# Substitutions in a nanobody designed against a DUF3850 domain-containing protein

Target, a DUF3850 domain-containing protein from Bacillota (possibly a single domain of it): MISVKGDDFKMAEHTRHKLKIKEDFANAIITGDKNFEIRKNDRGFQRGDLIEFVVVDDKGVAHHHEIDEYIYKINYVMNGYGLKNGYVVFGIEDVFK

Starting nanobody: QVQLQESGGGLVQPGGSLRLSCAASGRTDNARFVSWFRQAPGKEREFVATANWKTGRAFYADSVQGRFTVSRDNAKNTVYLQMNSLKPEDTAVYYCAITVKSKYEYAKEYWGQGTQVTVSS

Modelled complex:
């Protein structure tokens, strides 16, 4: 049973988001070429939140990937500047460094 | 399919140390991360530490950095939280959680029931 009580005991500082990602984007994150995500802000992404990625194929089936070993922290969030309403871009950094 | 039980909590004076244990039973061969959280009465749950299950690399909340260390016993499915230089503000129920990867769900989490740590004179 999840030990954190729902409405009475919310996380104070961080939400840990579990996000699906395609393999080529995950590869770019691992190499360091990509350090951001563009997402519909349906989860309330905030600076300080944590990200765990799950690589999925075109059918949405999860696969093993090196990124399974990483957790990222959101270090910057912005909207506007040509982004569709309701979308954000956020920067990420490896919490294990 | 994974059950977690914390132990090792207790009453300790400021500046003291405690080591918490998180014993895992069931299937842990697909474990990705193990985390420690804490919750004081009337407060929201607070992140404490996370370690990669396989490599042991860990990161910590700023409030505990340098004082707390996560480790795992390779021969036992047990994770430890070594808490040094304890302060009254560390008083809380401490929970461990494990994130597993399975053929059905990549981000499933299992939680223990908690162990009380009280730091006071």

The site comprised target strand residues, including Arg16, Lys18, Lys20, Leu50, Glu52, Val54, Ile71 and Asp94, together with the loop from Gly60 to His64, a helical turn carrying Asp68 and Glu69, and the C-terminal Val95 and Phe96. Numbering is sequential along each chain and does not follow an antibody scheme.

All structures and effects on binding were computed, and none was measured. Each variant was built from and compared with the incumbent, the best design up to that point. The starting nanobody could not be placed on the target with confidence.

## Aspartate in place of Glu109

Aspartate in place of Glu109, in the binder's CDR3, was predicted to strengthen binding, and the variant became the incumbent. Asp109 formed a salt bridge with target Lys18, despite lying near the like-charged target Asp7. The shorter side chain may have positioned its carboxylate better, although the starting design offered no reliable complex for comparison.

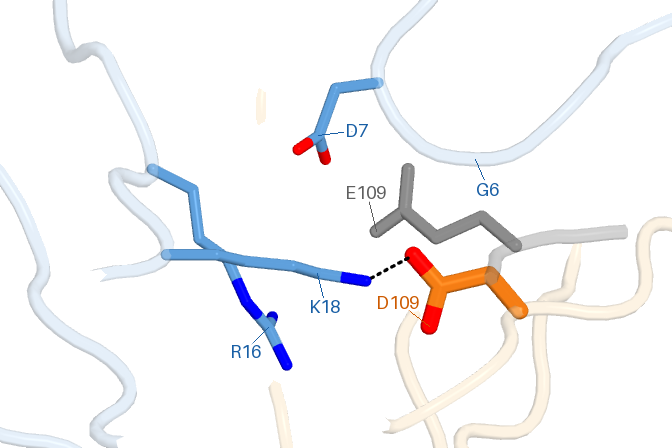
Aspartate (orange) in place of binder Glu109 (gray), with target Asp7, Arg16 and Lys18 (blue). These views use one predicted model apiece and draw its polar contacts as dashes; the discussion ignores those that don't recur across predictions.

## Alanine in place of Phe59

With alanine in place of Phe59 in CDR2, predicted affinity was lower, and the incumbent stood. The phenyl ring had rested on target Leu50 and Val95; without it, no dependable binding mode emerged. A methyl group was probably too small to cover this hydrophobic patch.

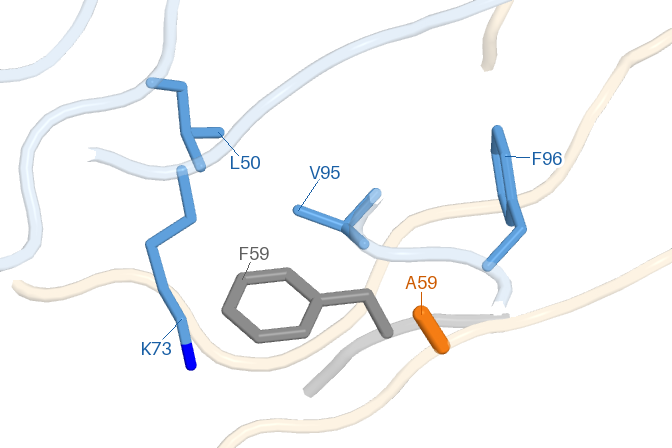
Alanine in place of binder Phe59, with target Leu50, Val95 and Phe96.

## Glutamine in place of Thr50 and histidine in place of Lys54

Glutamine in place of Thr50 and histidine in place of Lys54, both in CDR2, gave a far poorer predicted binder, which was discarded. Thr50 had hydrogen-bonded to target Arg16, and Lys54 had lain against target Glu69 in a salt bridge. Glutamine is longer than threonine and histidine is mostly uncharged, so either could have been disruptive. The variant's placement was too uncertain to show what had happened.

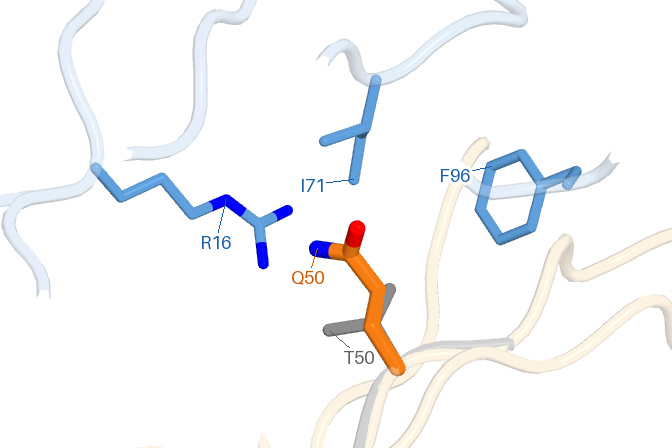
Glutamine in place of binder Thr50, with the variant laid onto the earlier pose and target Arg16, Ile71 and Phe96 drawn.

## Leucine in place of Tyr106

Leucine in place of Tyr106 in CDR3 left predicted affinity essentially unchanged, and tyrosine was kept. The ring had covered target Lys20, Val54, Val56 and Ala62, whereas leucine reached only Lys20 and Val54. Nonpolar contact with that pair apparently sufficed in this background.

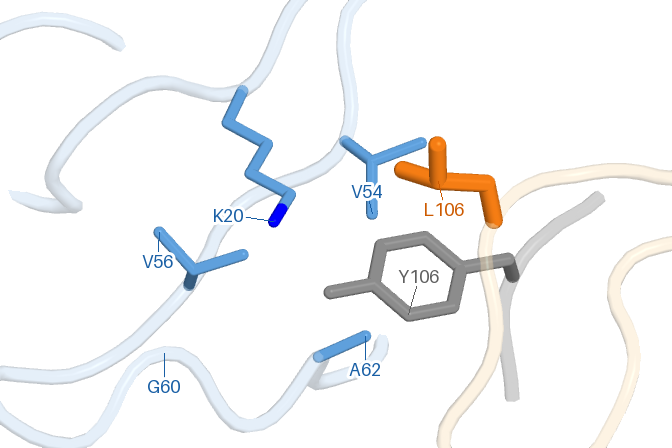
Leucine in place of binder Tyr106, with target Lys20, Val54, Val56 and Ala62.

## Isoleucine in place of Phe59 and tyrosine in place of Lys101

The variant with isoleucine in place of Phe59 and tyrosine in place of Lys101 (CDR3) was less likely to bind, by the model, and was set aside. It gave up the ring that had contacted target Leu50 and Val95, as well as the lysine that had formed a salt bridge with target Asp68. No well-defined complex resulted, and neither substitution could be blamed alone.

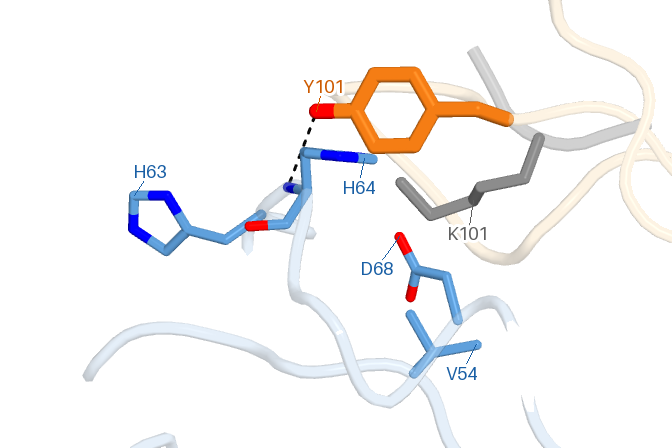
Tyrosine in place of binder Lys101, with target Val54, His64 and Asp68.

## Serine in place of Asn52 and leucine in place of Lys101

Serine in place of Asn52 (CDR2) and leucine in place of Lys101 were together predicted to stabilize the complex greatly, and both were carried forward. Asn52 had hydrogen-bonded to the backbone of target Glu69 and touched target Phe96; Ser52 kept a hydrogen bond to Glu69. Leu101 traded the lysine's salt bridge with target Asp68 for packing against target His64.

Elsewhere, binder Asn30 gained a hydrogen bond to His64, and binder Arg57 a salt bridge with target Asp94. Binder Lys54 exchanged its salt bridge to Glu69 for a backbone hydrogen bond, while framework Phe37 and Arg45 lost contact with target Met11 and Ala12. Exposed salt bridges often contribute little, which may explain why these losses were affordable. The gain could not be divided between the substitutions.

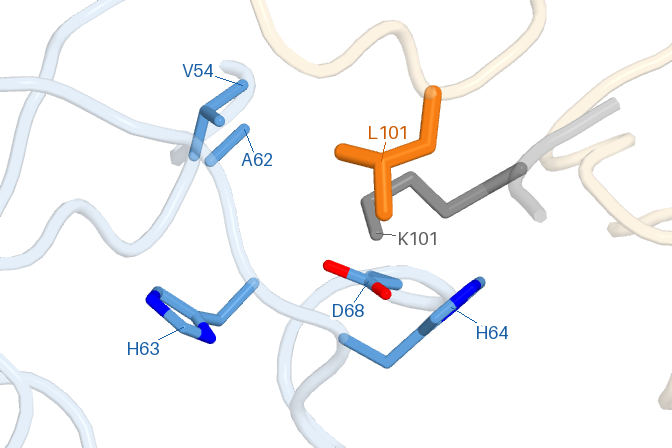
Leucine in place of binder Lys101, with target Val54, His64 and Asp68.

## Serine in place of Phe33 and phenylalanine in place of Tyr106

Predicted affinity was much lower with serine in place of Phe33 (CDR1) and phenylalanine in place of Tyr106, so neither was adopted. Phe33 had nestled among target Glu52, Glu69, Tyr70, Ile71 and Phe96, but serine only grazed Glu52. Phe106 retained target Lys20 and Val54 and added Lys18. The nanobody shifted, losing hydrogen bonds from its Asn30 and Arg32 to target His64 and the Asp68 backbone. Loss of the ring at position 33 was the likelier cause, though it was not isolated here.

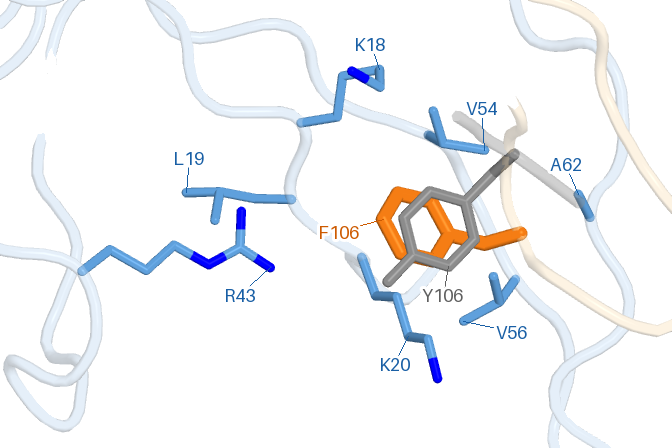
Phenylalanine in place of binder Tyr106, with target Lys18, Lys20 and Val54.

## Tryptophan in place of Arg57

Tryptophan in place of Arg57 in CDR2 was predicted to weaken binding severely and was rejected. Arginine had lain along target Tyr70 and Phe96 while pairing with target Asp94. The rigid, neutral indole could not supply that charge and may have fitted poorly, leaving the model without a convincing arrangement of the chains.

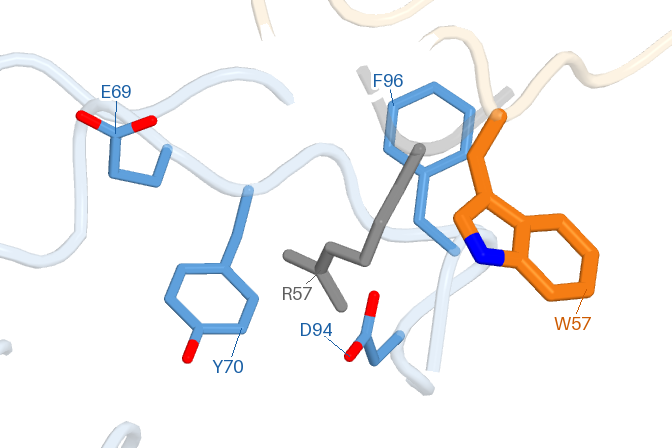
Tryptophan in place of binder Arg57, with target Tyr70, Asp94 and Phe96.

## Tryptophan in place of Phe33 and asparagine in place of Ser102

Combining tryptophan in place of Phe33 with asparagine in place of Ser102 (CDR3) made the nanobody far less likely to bind, by the model. The incumbent remained, and the variant could not be reliably positioned. Ser102 had merely brushed target Ala62, whereas Phe33 had been surrounded by target residues. Crowding by the larger indole was plausible, but a contribution from asparagine could not be excluded.

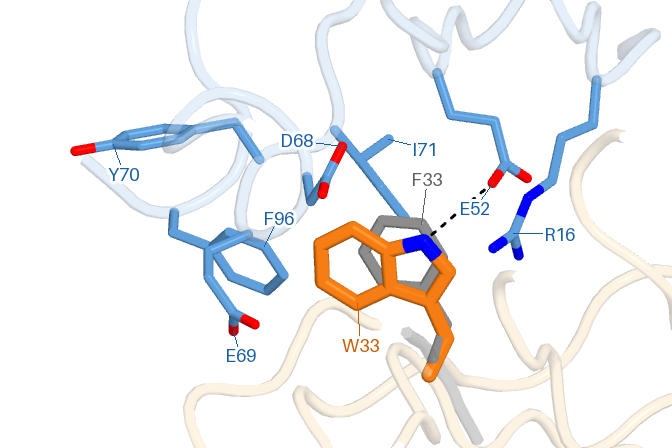
Tryptophan in place of binder Phe33, with target Glu52, Glu69, Tyr70, Ile71 and Phe96.

## Glutamate in place of Thr99

Glutamate in place of Thr99 in CDR3 yielded a better predicted binder, which became the incumbent. Threonine had made only glancing contact with target Glu52. Glutamate extended along target Lys18 and formed a salt bridge with it. That pairing seemingly outweighed the nearby negative charge of Glu52, the loss of the backbone hydrogen bond from binder Lys54 to target Glu69, and the separation of binder Trp111 from target Phe9.

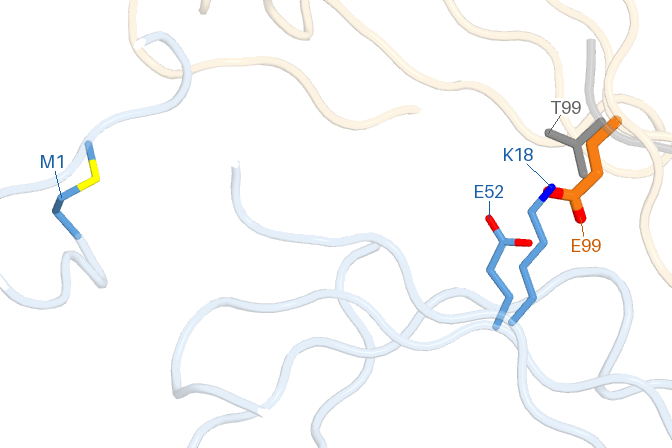
Glutamate in place of binder Thr99, with target Lys18 and Glu52.

## Glutamine in place of Ser35 and leucine in place of Phe59

Glutamine in place of Ser35 and leucine in place of Phe59 made no appreciable difference to predicted affinity and were not retained. Gln35 preserved the serine's hydrogen bond to target Arg16. Phe59 had covered target Leu50, Ile71, Val95 and Phe96, but leucine missed Ile71 and met the others only lightly; binder Phe33 also left Phe96. New interactions may have compensated: binder Arg32 replaced its hydrogen bond to the target Asp68 backbone with a salt bridge, and binder Ser52 and Lys54 engaged target Glu69.

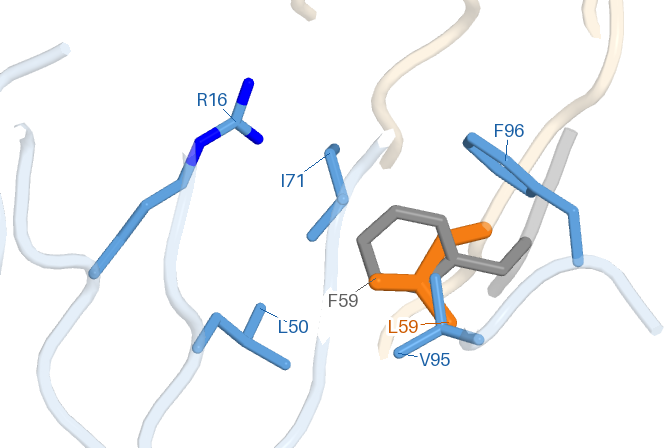
Leucine in place of binder Phe59, with target Leu50, Ile71, Val95 and Phe96.

## Tryptophan in place of Tyr104

With tryptophan in place of Tyr104 in CDR3, the design was about as likely to bind, by the model, and the incumbent stayed. Both rings leaned on target Val61. The larger one found no additional partner, consistent with a position at the rim of the interface.

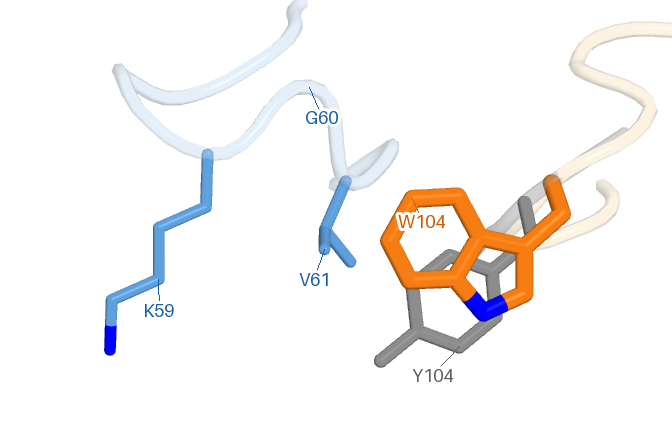
Tryptophan in place of binder Tyr104, with target Lys59, Gly60 and Val61.

## Glycine in place of Lys103

Glycine in place of Lys103 in CDR3 was predicted to destabilize the complex substantially and was dropped. Lysine had packed against target Val61, with its backbone hydrogen-bonded to that of target Ala62. Glycine held no persistent contact, perhaps because it both removed the side chain and loosened the loop. The nanobody moved, detaching its Asn30 from target His64 and its Arg32 from the target Phe53 backbone. Binder Glu99 gained a salt bridge with target Arg16 and binder Tyr104 reached His64, but Arg32 now lay near the like-charged target Lys18.

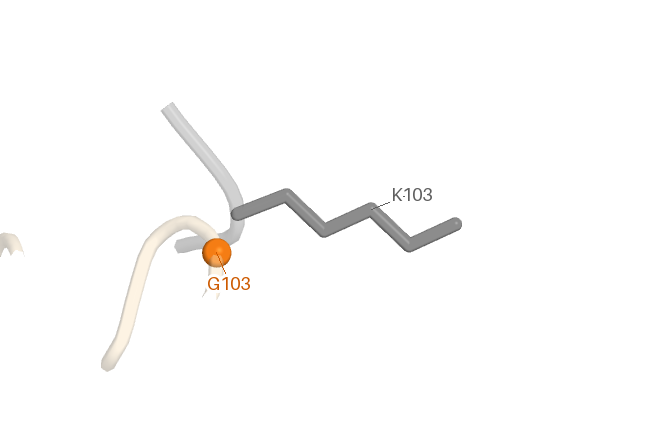
Glycine in place of binder Lys103, with the old binder laid onto the new pose and no target residue close enough to draw.

## Isoleucine in place of Asn30

Isoleucine in place of Asn30 in CDR1 produced a poorer predicted binder, so asparagine was kept. The amide had rested against target His64 and hydrogen-bonded to it. Isoleucine, lacking a polar group, found no lasting partner, and binder Leu101 slid from His64 to target Asp68. The hydrogen bond probably helped to organize this part of the interface.

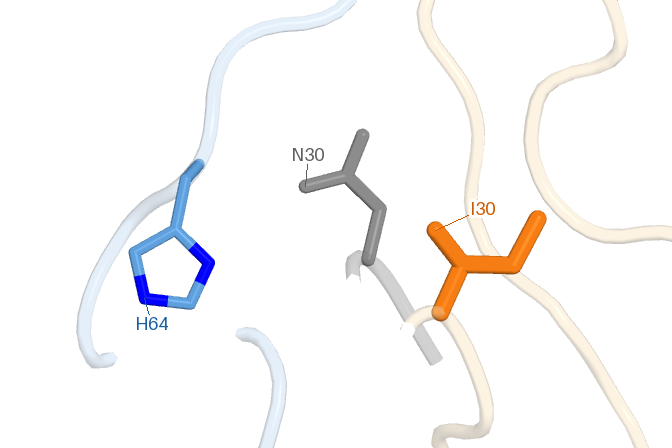
Isoleucine in place of binder Asn30, with target His64.

## Threonine in place of Leu101

Predicted affinity was far lower with threonine in place of Leu101, and leucine stayed. In the incumbent it spanned target Val54 and His64; the shorter, more polar threonine touched only His64. The binding mode changed, again separating binder Asn30 from His64 and binder Arg32 from the target Phe53 backbone. New bonds from binder Arg57 to the target Phe96 backbone and from binder Glu99 to target Arg16 did not compensate. Leucine's nonpolar reach appeared to help seat the loop.

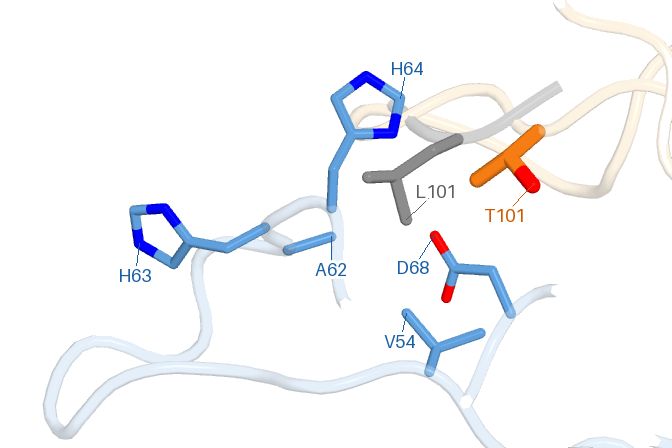
Threonine in place of binder Leu101, with target Val54, His64 and Asp68.

## Aspartate in place of Glu99

Aspartate in place of Glu99 was predicted to weaken binding greatly and was not kept. It lost the packing and salt bridge with target Lys18 while remaining near target Glu52. The nanobody shifted, and its Asn30 and Arg32 let go of target His64 and Phe53. One methylene shorter, aspartate apparently incurred the repulsion without the attraction, which would also explain why it fared so poorly where neutral threonine had been tolerated.

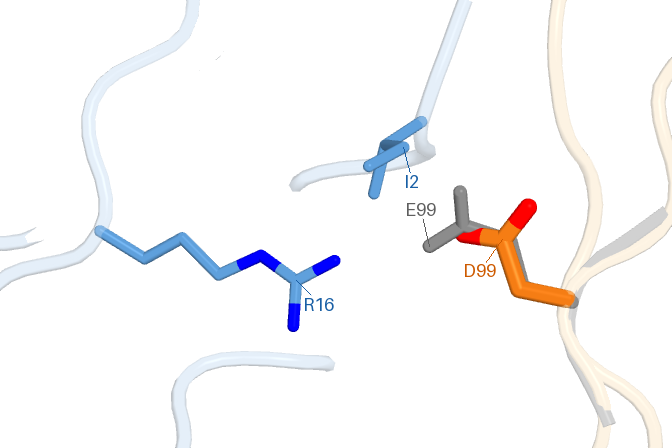
Aspartate in place of binder Glu99, with the old binder laid onto the new pose and target Ile2 and Arg16 drawn.

## Valine in place of Phe33

Valine in place of Phe33 gave a much poorer predicted binder and was rejected. Without the ring between target Glu52, Glu69, Tyr70, Ile71 and Phe96, the model settled on no credible complex. This lone substitution indicated that hydrophobicity was insufficient and that the ring's size and flat shape probably mattered.

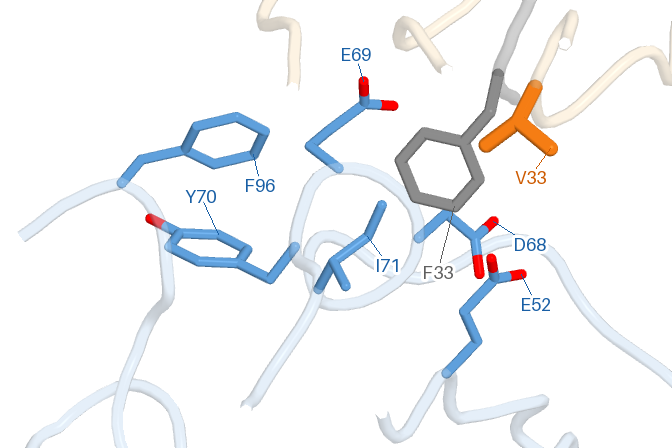
Valine in place of binder Phe33, with target Glu52, Glu69, Tyr70, Ile71 and Phe96.

## The resulting design

The best design carried serine in place of Asn52, glutamate in place of Thr99, leucine in place of Lys101 and aspartate in place of Glu109. It was a far better predicted binder than the starting nanobody, and its interface was modelled with confidence.

Final nanobody: QVQLQESGGGLVQPGGSLRLSCAASGRTDNARFVSWFRQAPGKEREFVATASWKTGRAFYADSVQGRFTVSRDNAKNTVYLQMNSLKPEDTAVYYCAIEVLSKYEYAKDYWGQGTQVTVSS

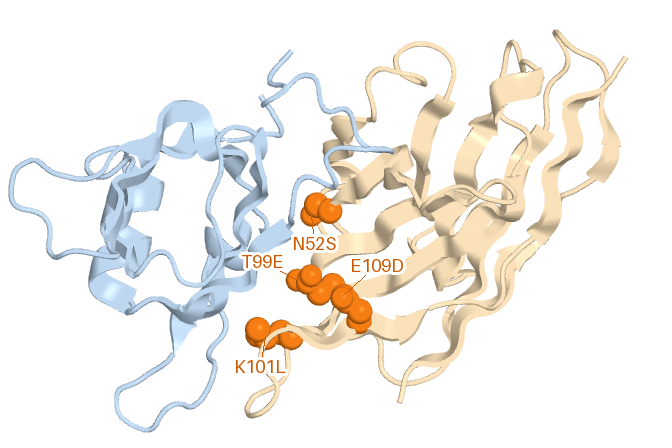
The final complex, with the target pale blue, the binder pale orange and side chains that differ from the start as orange spheres.

## What the predictions favored at this site

The predictions favored nonpolar packing from all three binder loops. Phe33 suited the surface around target Tyr70, Ile71 and Phe96, and every variant that replaced it fared much worse. Position 59 called for a sizeable hydrophobe over target Leu50 and Val95: phenylalanine served, and leucine was tolerated alongside Gln35. Leu101 bridged target Val54 and His64.

Charged side chains were favored where they reached a partner, with binder Glu99 and Asp109 at target Lys18 and binder Arg57 at target Asp94. Binder Asn30 supplied a polar partner for target His64, and binder Lys103 held the target loop at Val61 and Ala62. Hydrogen bonds from binder Ser35 and Thr50 to target Arg16, and from binder Arg32 to the target backbone, completed the polar contacts, though none was tested alone. Binder positions 104 and 106 were more forgiving, accepting tryptophan and leucine respectively.

The predictions argued against small side chains at binder positions 33, 59 and 101, glycine at 103, isoleucine at 30, tryptophan at 57, and an acid at 99 too short to pair with target Lys18.